User: What surface does this minibinder cover on acetolactate synthase from Xanthomonadales?

Target: MRRMSCSLVLALDRAEGALLRVLGTIERRGWDVLAVNAASDAQAYTVNLTLGGSRDPEILCRQLQRLVDVQEVRLVGEG

Starting binder: QVVKILKKGEFEFEFNKEGIRELEKEGDKELKELIKEYKKSEREYIKNPKKKSNYIRILGKLIELAMKYLDKLAKKKQ

Structure prediction before any mutation:
């Protein structure tokens, strides 16, 4: 089992607690939060997360997509 | 420079040591107090991995408060 990092880009509703609920889910799924960059525009908060872990990041993305606060989540491509 | 007001209602922020330092210097009282709590929770988590949930909770609160603060600043710029 090998630890690795991945990056996610999330678009969140501008609701109180949205990011807190997302981060809680990430922690409960066994991922470490290594870095956070945030941006805002008229439609949403955009958050770029760098995570560390040894589980399948595609599974995490599907889990996050189900959250009511999450408009979009995607893995940043590795090119 | 880790805090950027791009135009009215838009900002970018890097949540790292430099970005936290900028918020600590220029933020309101509530933000400064939460940064102190964040630093304490980070130290506790480093010493004891079982403190991870508390650290993540406080990290999330800090980022949300920082985004609200930056949102207000970006909306005031014209």
């Amino acid at each position: 089992m090998r630890r690795m990092s991945c990056s996610l880009v999330l678009a969140l509703d501008r609701a109180e607690g949205a990011l807190l609920r997302v981060l809680g889910t990430i922690e409960r799924r066994g991922w470490d939060v290594l870095a956070v960059n945030a941006a805002s525009d008229a439609q949403a908060y955009t958050v770029n997360l760098t995570l560390g872990g040894s589980r399948d990041p595609e599974i995490l993305c599907r889990q996050l997509q189900r959250l009511v606060d999450v408009q979009e989540v995607r893995l940043v491509g590795e090119g | 420079q880790v805090v950027k007001i791009l135009k009215k209602g838009e900002f970018e922020f890097e949540f790292n040591k430099e970005g936290i330092r900028e918020l600590e210097k220029e933020g309101d009282k509530e933000l400064k107090e939460l940064i102190k709590e964040y630093k304490k929770s980070e130290r506790e988590y480093i010493k004891n991995p079982k403190k991870k949930s508390n650290y993540i909770r406080i990290l999330g609160k800090l980022i949300e408060l920082a985004m609200k603060y930056l949102d207000k600043l970006a909306k005031k710029k014209q």

Expert: It covers an exposed strand edge and the neighboring helix. The binder's second strand pairs with target Val36 to Ser40, while its third helix lies across target Leu19, Leu23 and Glu27. All structures and outcomes here are computed predictions, not measurements.

User: With the start as the template, meaning the best design so far, what does F11N+E14Q do?

Expert: Computed binding goes down. Binder Phe11 rests against target Ala39 and Ser40, with a backbone hydrogen bond to the latter; asparagine hardly reaches them. Binder position 14 stays peripheral, so losing the ring is the likelier cause.

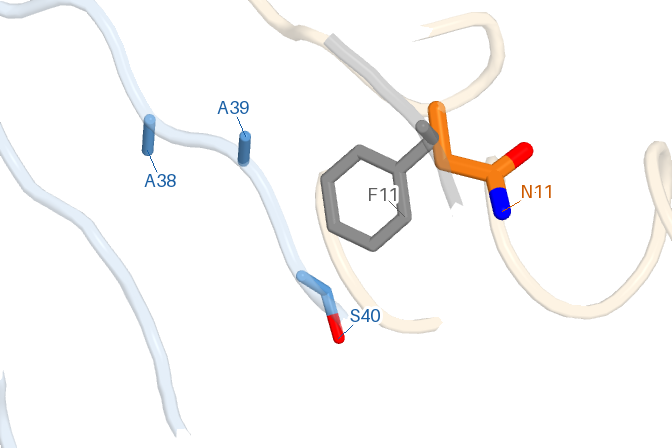
F11N beside target Ala38, Ala39 and Ser40, with the old side chain gray, the new one orange and target residues blue. In every panel, a dashed line is a polar contact in that particular model; only those that persist from model to model count as bonds in the text.

User: And S53A+I63L?

Expert: This comes out ahead in the prediction and becomes the template. Binder Ala53 gives up a hydrogen bond to target Glu27, Leu63 keeps isoleucine's contacts with target Leu19 and Val36, and binder Glu64 gains contact with target Leu20. Leucine may fit this hydrophobic patch better, though neither edit is isolated.

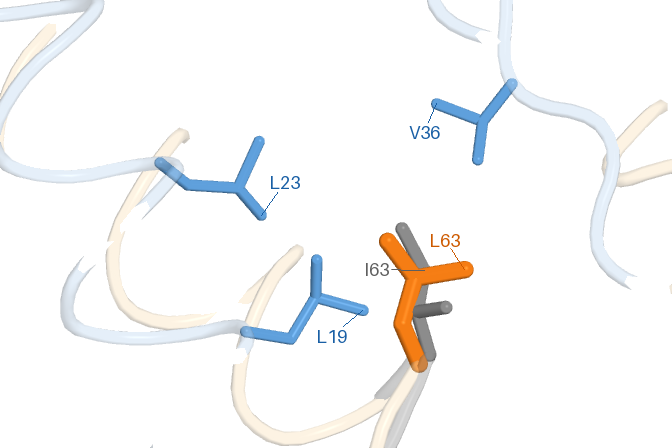
I63L among target Leu19, Leu23 and Val36.

User: What about K52V+E64N+M67Q?

Expert: It is expected to be a much weaker binder, with no reliable placement. In the template, binder Lys52 forms a salt bridge with target Asp32, and Met67 lies against target Ala38 and Tyr45. Binder Glu64 hydrogen-bonds to the backbone of target Gly17 through Leu20, where a helix begins and exposed amides suit a negative charge. Any of these losses could matter.

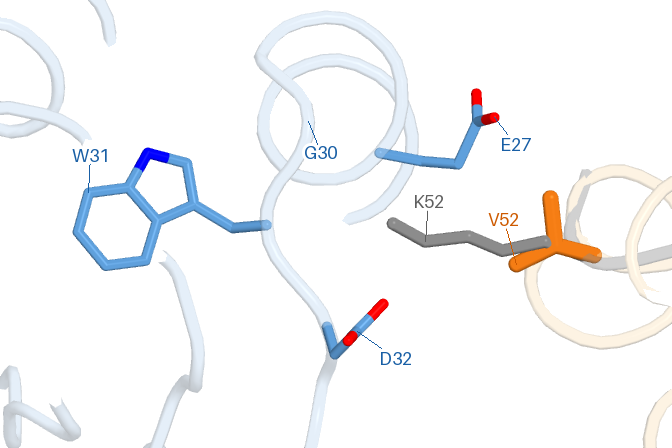
K52V laid onto the earlier pose, near target Glu27, Trp31 and Asp32.

User: How does L63I+L70F+L73K fare?

Expert: It is predicted to bind more weakly. Binder Ile63 still meets target Leu19 and Val36, and positions 70 and 73 make no lasting target contact before or after. Binder Phe11 loses target Ala39, but the contacts offer no clear cause.

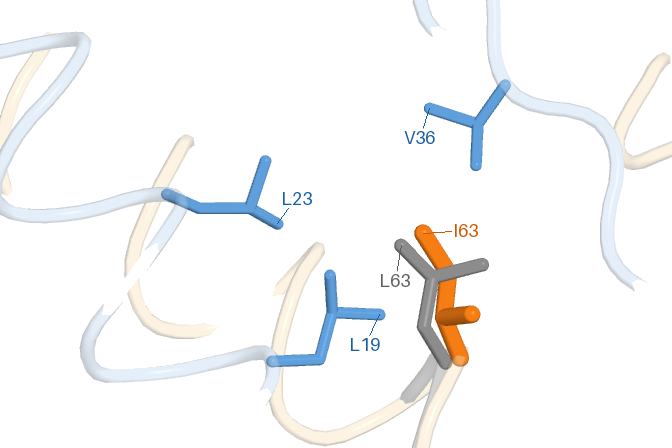
L63I facing target Leu19, Leu23 and Val36.

User: And K61Q+M67G?

Expert: Computed binding drops sharply. Binder position 61 largely releases target Leu20, and glycine cannot fill methionine's space against target Ala38 and Tyr45. Binder Asp71 also loses its hydrogen bond to that tyrosine. Lost hydrophobic contact and a more flexible helix are plausible reasons.

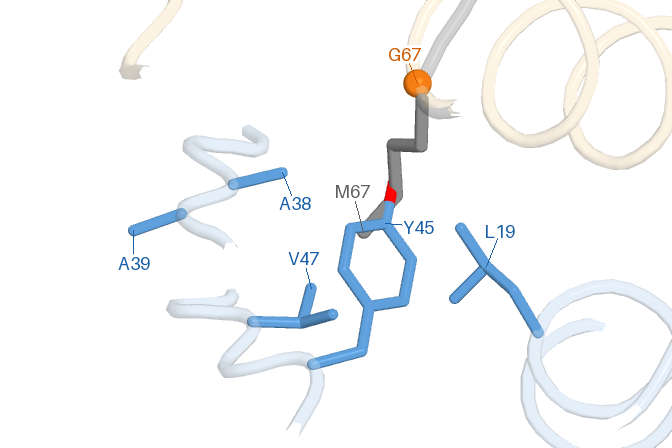
M67G near target Leu19, Ala38 and Tyr45.

User: What happens with K52E+E64R+K68R?

Expert: The trial is predicted to be very harmful, leaving the binder's position uncertain. The charge reversals would put an acid beside target Asp32 and a positive group at the start of the target helix, both probably unfavorable. Binder Lys68 has no stable contact to lose.

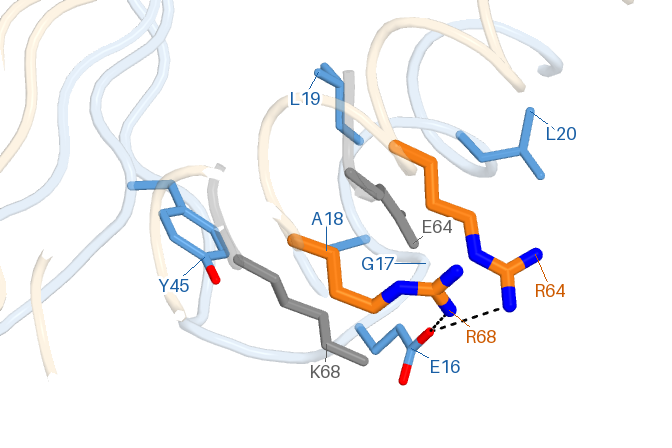
E64R+K68R near target Glu16 through Leu20 and Tyr45.

User: And F13V+G60W?

Expert: It comes out behind in the prediction. Binder Val13 keeps the backbone bond to target Ala38, and Trp60 covers target Leu20, Leu23 and Glu27, where glycine offers little. However, binder Lys52 and Ile56 lose contacts nearby, suggesting that the large ring crowds them.

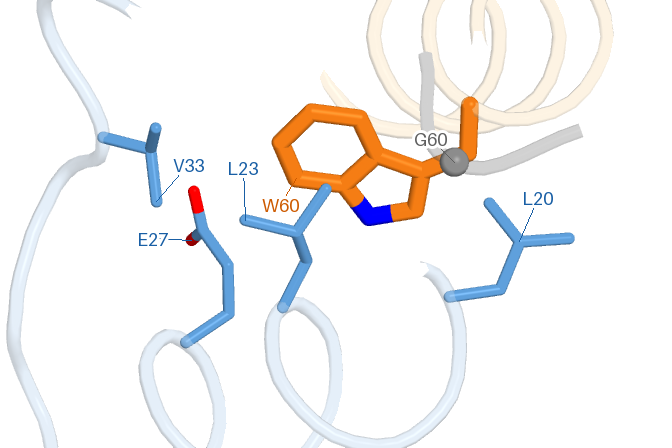
G60W beside target Leu20, Leu23 and Glu27.

User: What does L63M+D71Q do?

Expert: A weaker binder is expected. Binder Met63 touches the same residues as leucine, but neutral Gln71 forfeits aspartate's salt bridge to target Arg14 and hydrogen bond to target Tyr45, which seems the likelier cost.

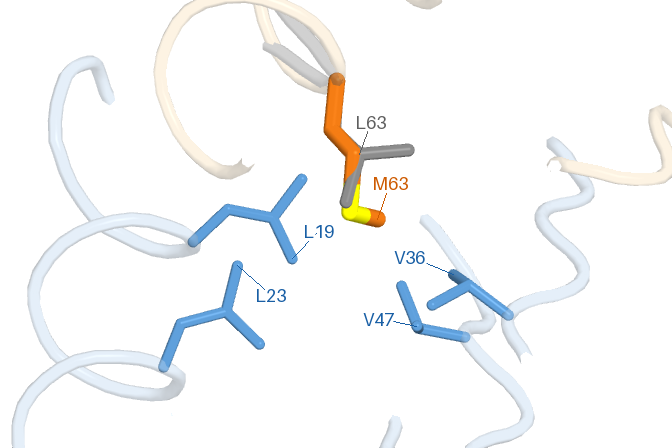
L63M among target Leu19, Leu23, Val36 and Val47.

User: And F15Y+E64Y?

Expert: Computed binding goes far down. Binder Tyr15 preserves phenylalanine's contacts with target Val36. Binder Tyr64, though, leans on target Glu16 and abandons the hydrogen bonds capping the target helix, probably the main damage.

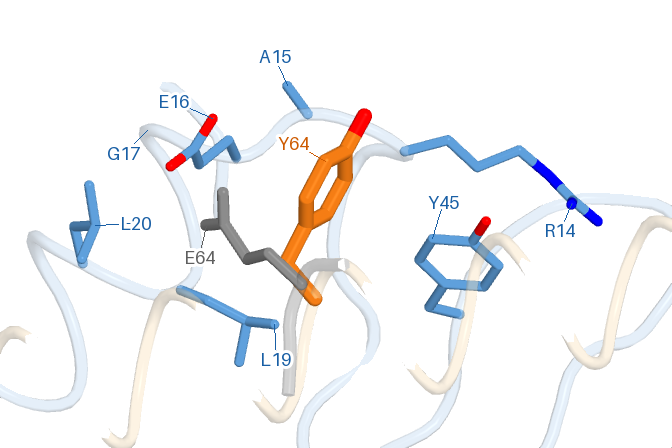
E64Y near target Glu16, Gly17, Leu19 and Leu20.

User: How about I56H+E64H?

Expert: It is predicted to bind much more weakly. Binder His64 likewise trades the cap for contact with target Glu16. Binder His56 gains a hydrogen bond to the backbone of target Val33 but loses isoleucine's hydrophobic contact with that residue and target Leu23. Both exchanges may hurt.

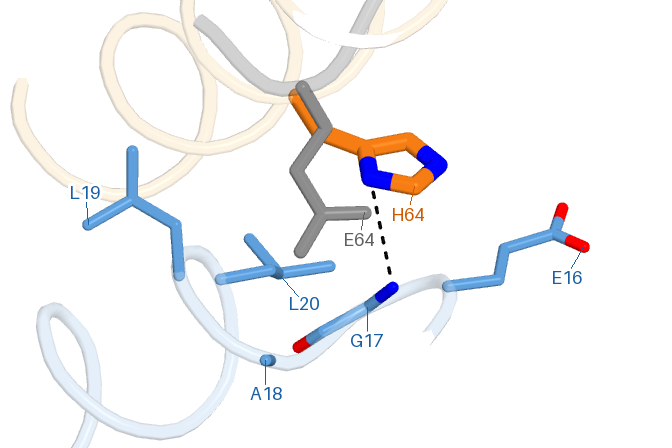
E64H beside target Glu16 through Leu20.

User: And E10K+E64D?

Expert: This is predicted to bind more tightly, and both edits enter the template. Binder Asp64 still caps the helix, bonding to the backbone of target Ala18, Leu19 and Leu20, perhaps with less flexibility to give up. Binder Lys10 only grazes target Asp41, but replacing the glutamate that sits against it may relieve repulsion.

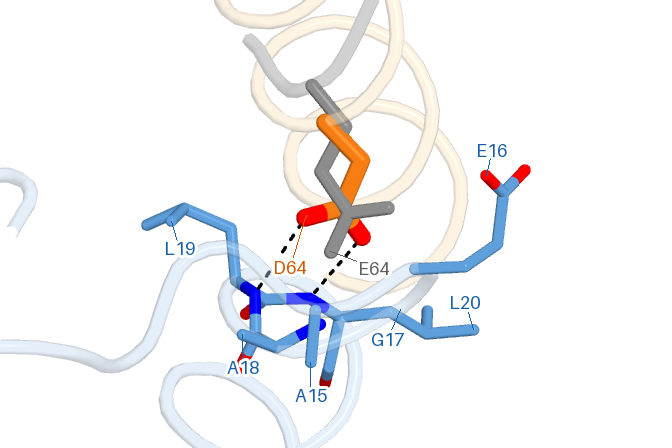
E64D beside target Ala15 through Leu20.

User: What about Q1G+K17P+G19L?

Expert: Computed binding goes up, making this the template. None of these binder positions holds a target contact before or after, yet binder Lys10, Glu12 and Phe13 now settle against target Ser40, Ala39 and Ala38, respectively. The proline and leucine in the binder's first helix may steady the adjoining strand.

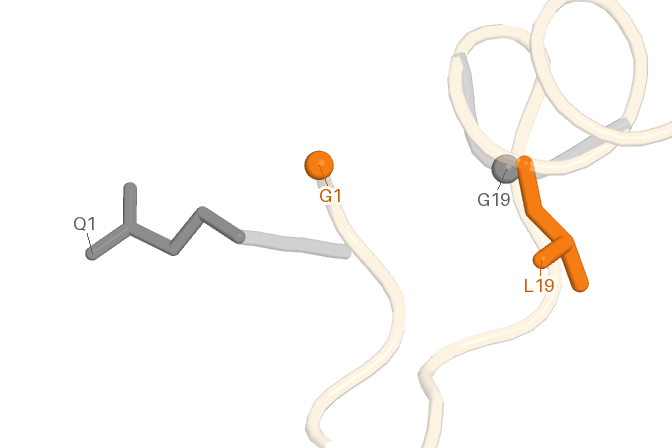
Q1G+G19L, with the old binder laid onto the new pose and no target residue near enough to draw.

User: And K10T+Y45K+L63I?

Expert: It falls far behind in the prediction. Binder Thr10 and Ile63 keep their predecessors' contacts, and the binder's own Tyr45 has only a faint touch on target Asp32 to lose. Binder Asp64 loses part of its cap and nears the negative target Glu16, so the harm may be indirect.

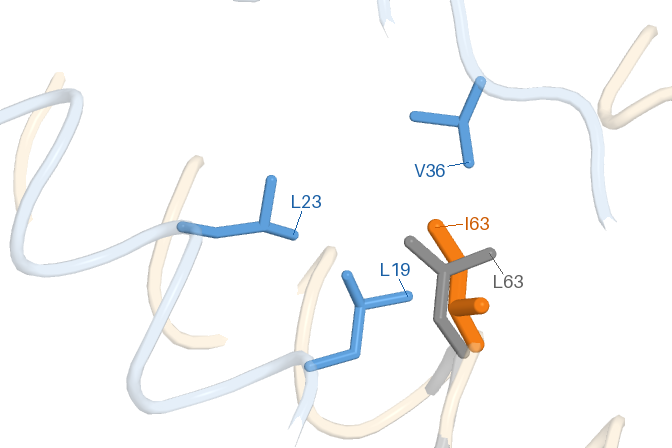
L63I next to target Leu19, Leu23 and Val36.

User: How does K10E+F13L+F15V fare?

Expert: It is expected to be a far weaker binder. The binder shifts, the edited positions leave target Val36, Ala38, Ser40 and Asp41, and binder Phe11 loses its pairing too. The phenylalanines may be holding the strand in shape, and Glu10 may add repulsion.

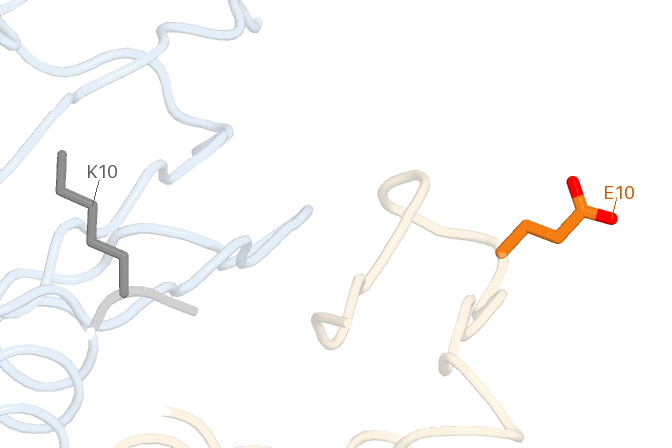
K10E, with the old binder laid onto the new pose and no target residue within drawing range.

User: And K51A+I56T?

Expert: The pair is predicted to be harmless but no real gain, so the template stays. Binder position 51 remains off the interface. Binder Thr56 keeps target Leu23 and Glu27 but loses Val33, which binder Leu59 picks up, possibly compensating.

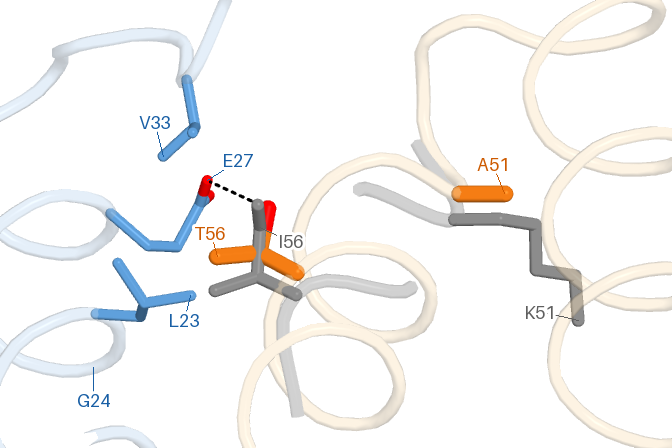
K51A+I56T with target Leu23, Glu27 and Val33.

User: What about F13D+F15L+D64E?

Expert: Computed binding falls steeply, and no dependable pose emerges. Glutamate at binder position 64 caps the target helix in earlier templates, so suspicion falls more on replacing the phenylalanines beside target Ala38 and Val36, one of them with a charge.

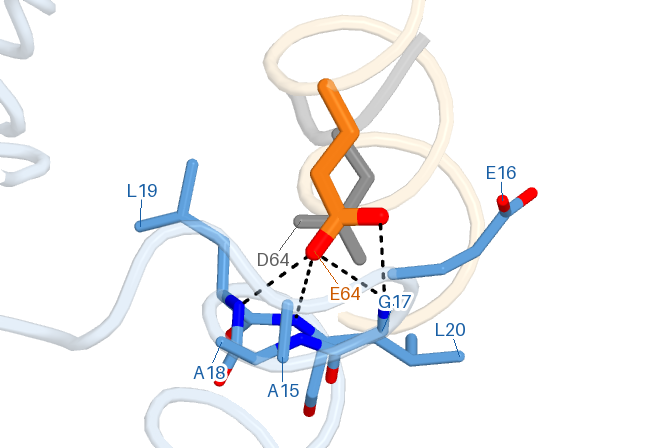
D64E near target Ala15 through Leu20.

User: And F13L+E14K+A53I?

Expert: It is predicted to bind far more weakly. Binder Leu13 and Lys14 retain contact with target Ala38 and Asn37, and Ile53 reaches target Glu27 more fully than alanine. Binder Lys10 and Phe11 lose contacts along the strand, but that only partly explains so large a drop.

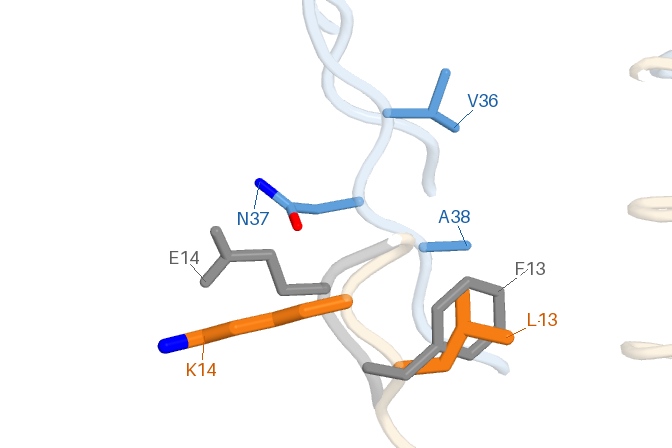
F13L+E14K opposite target Val36, Asn37 and Ala38.

User: Which design is best overall?

Expert: The one carrying Q1G+E10K+K17P+G19L+S53A+I63L+E64D. It is expected to be a much stronger binder than the start, with a confidently modelled interface.

Final binder: GVVKILKKGKFEFEFNPELIRELEKEGDKELKELIKEYKKSEREYIKNPKKKANYIRILGKLLDLAMKYLDKLAKKKQ

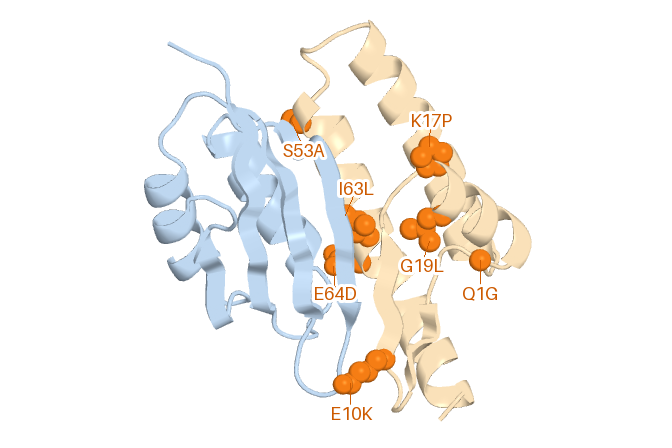
The final complex, with the target pale blue, the binder pale orange and side chains that differ from the start as orange spheres.

User: What does this target want from a binder?

Expert: The predictions favor an acid at binder position 64, aspartate in the best design, to cap the target helix. They also favor a strand paired along target Val36 to Ser40, with phenylalanines at binder positions 11, 13 and 15. Hydrophobic binder Leu63 and Met67 cover the patch around target Leu19, while binder Lys52 and Asp71 complement target Asp32 and Arg14. Binder position 56 accepts isoleucine or threonine.

Because the edits come in groups, individual preferences remain inferences. The predictions argue against removing the capping acid or those salt bridges, replacing the phenylalanines with smaller side chains, putting glycine or glutamine at binder position 67, or crowding position 60 with a large ring.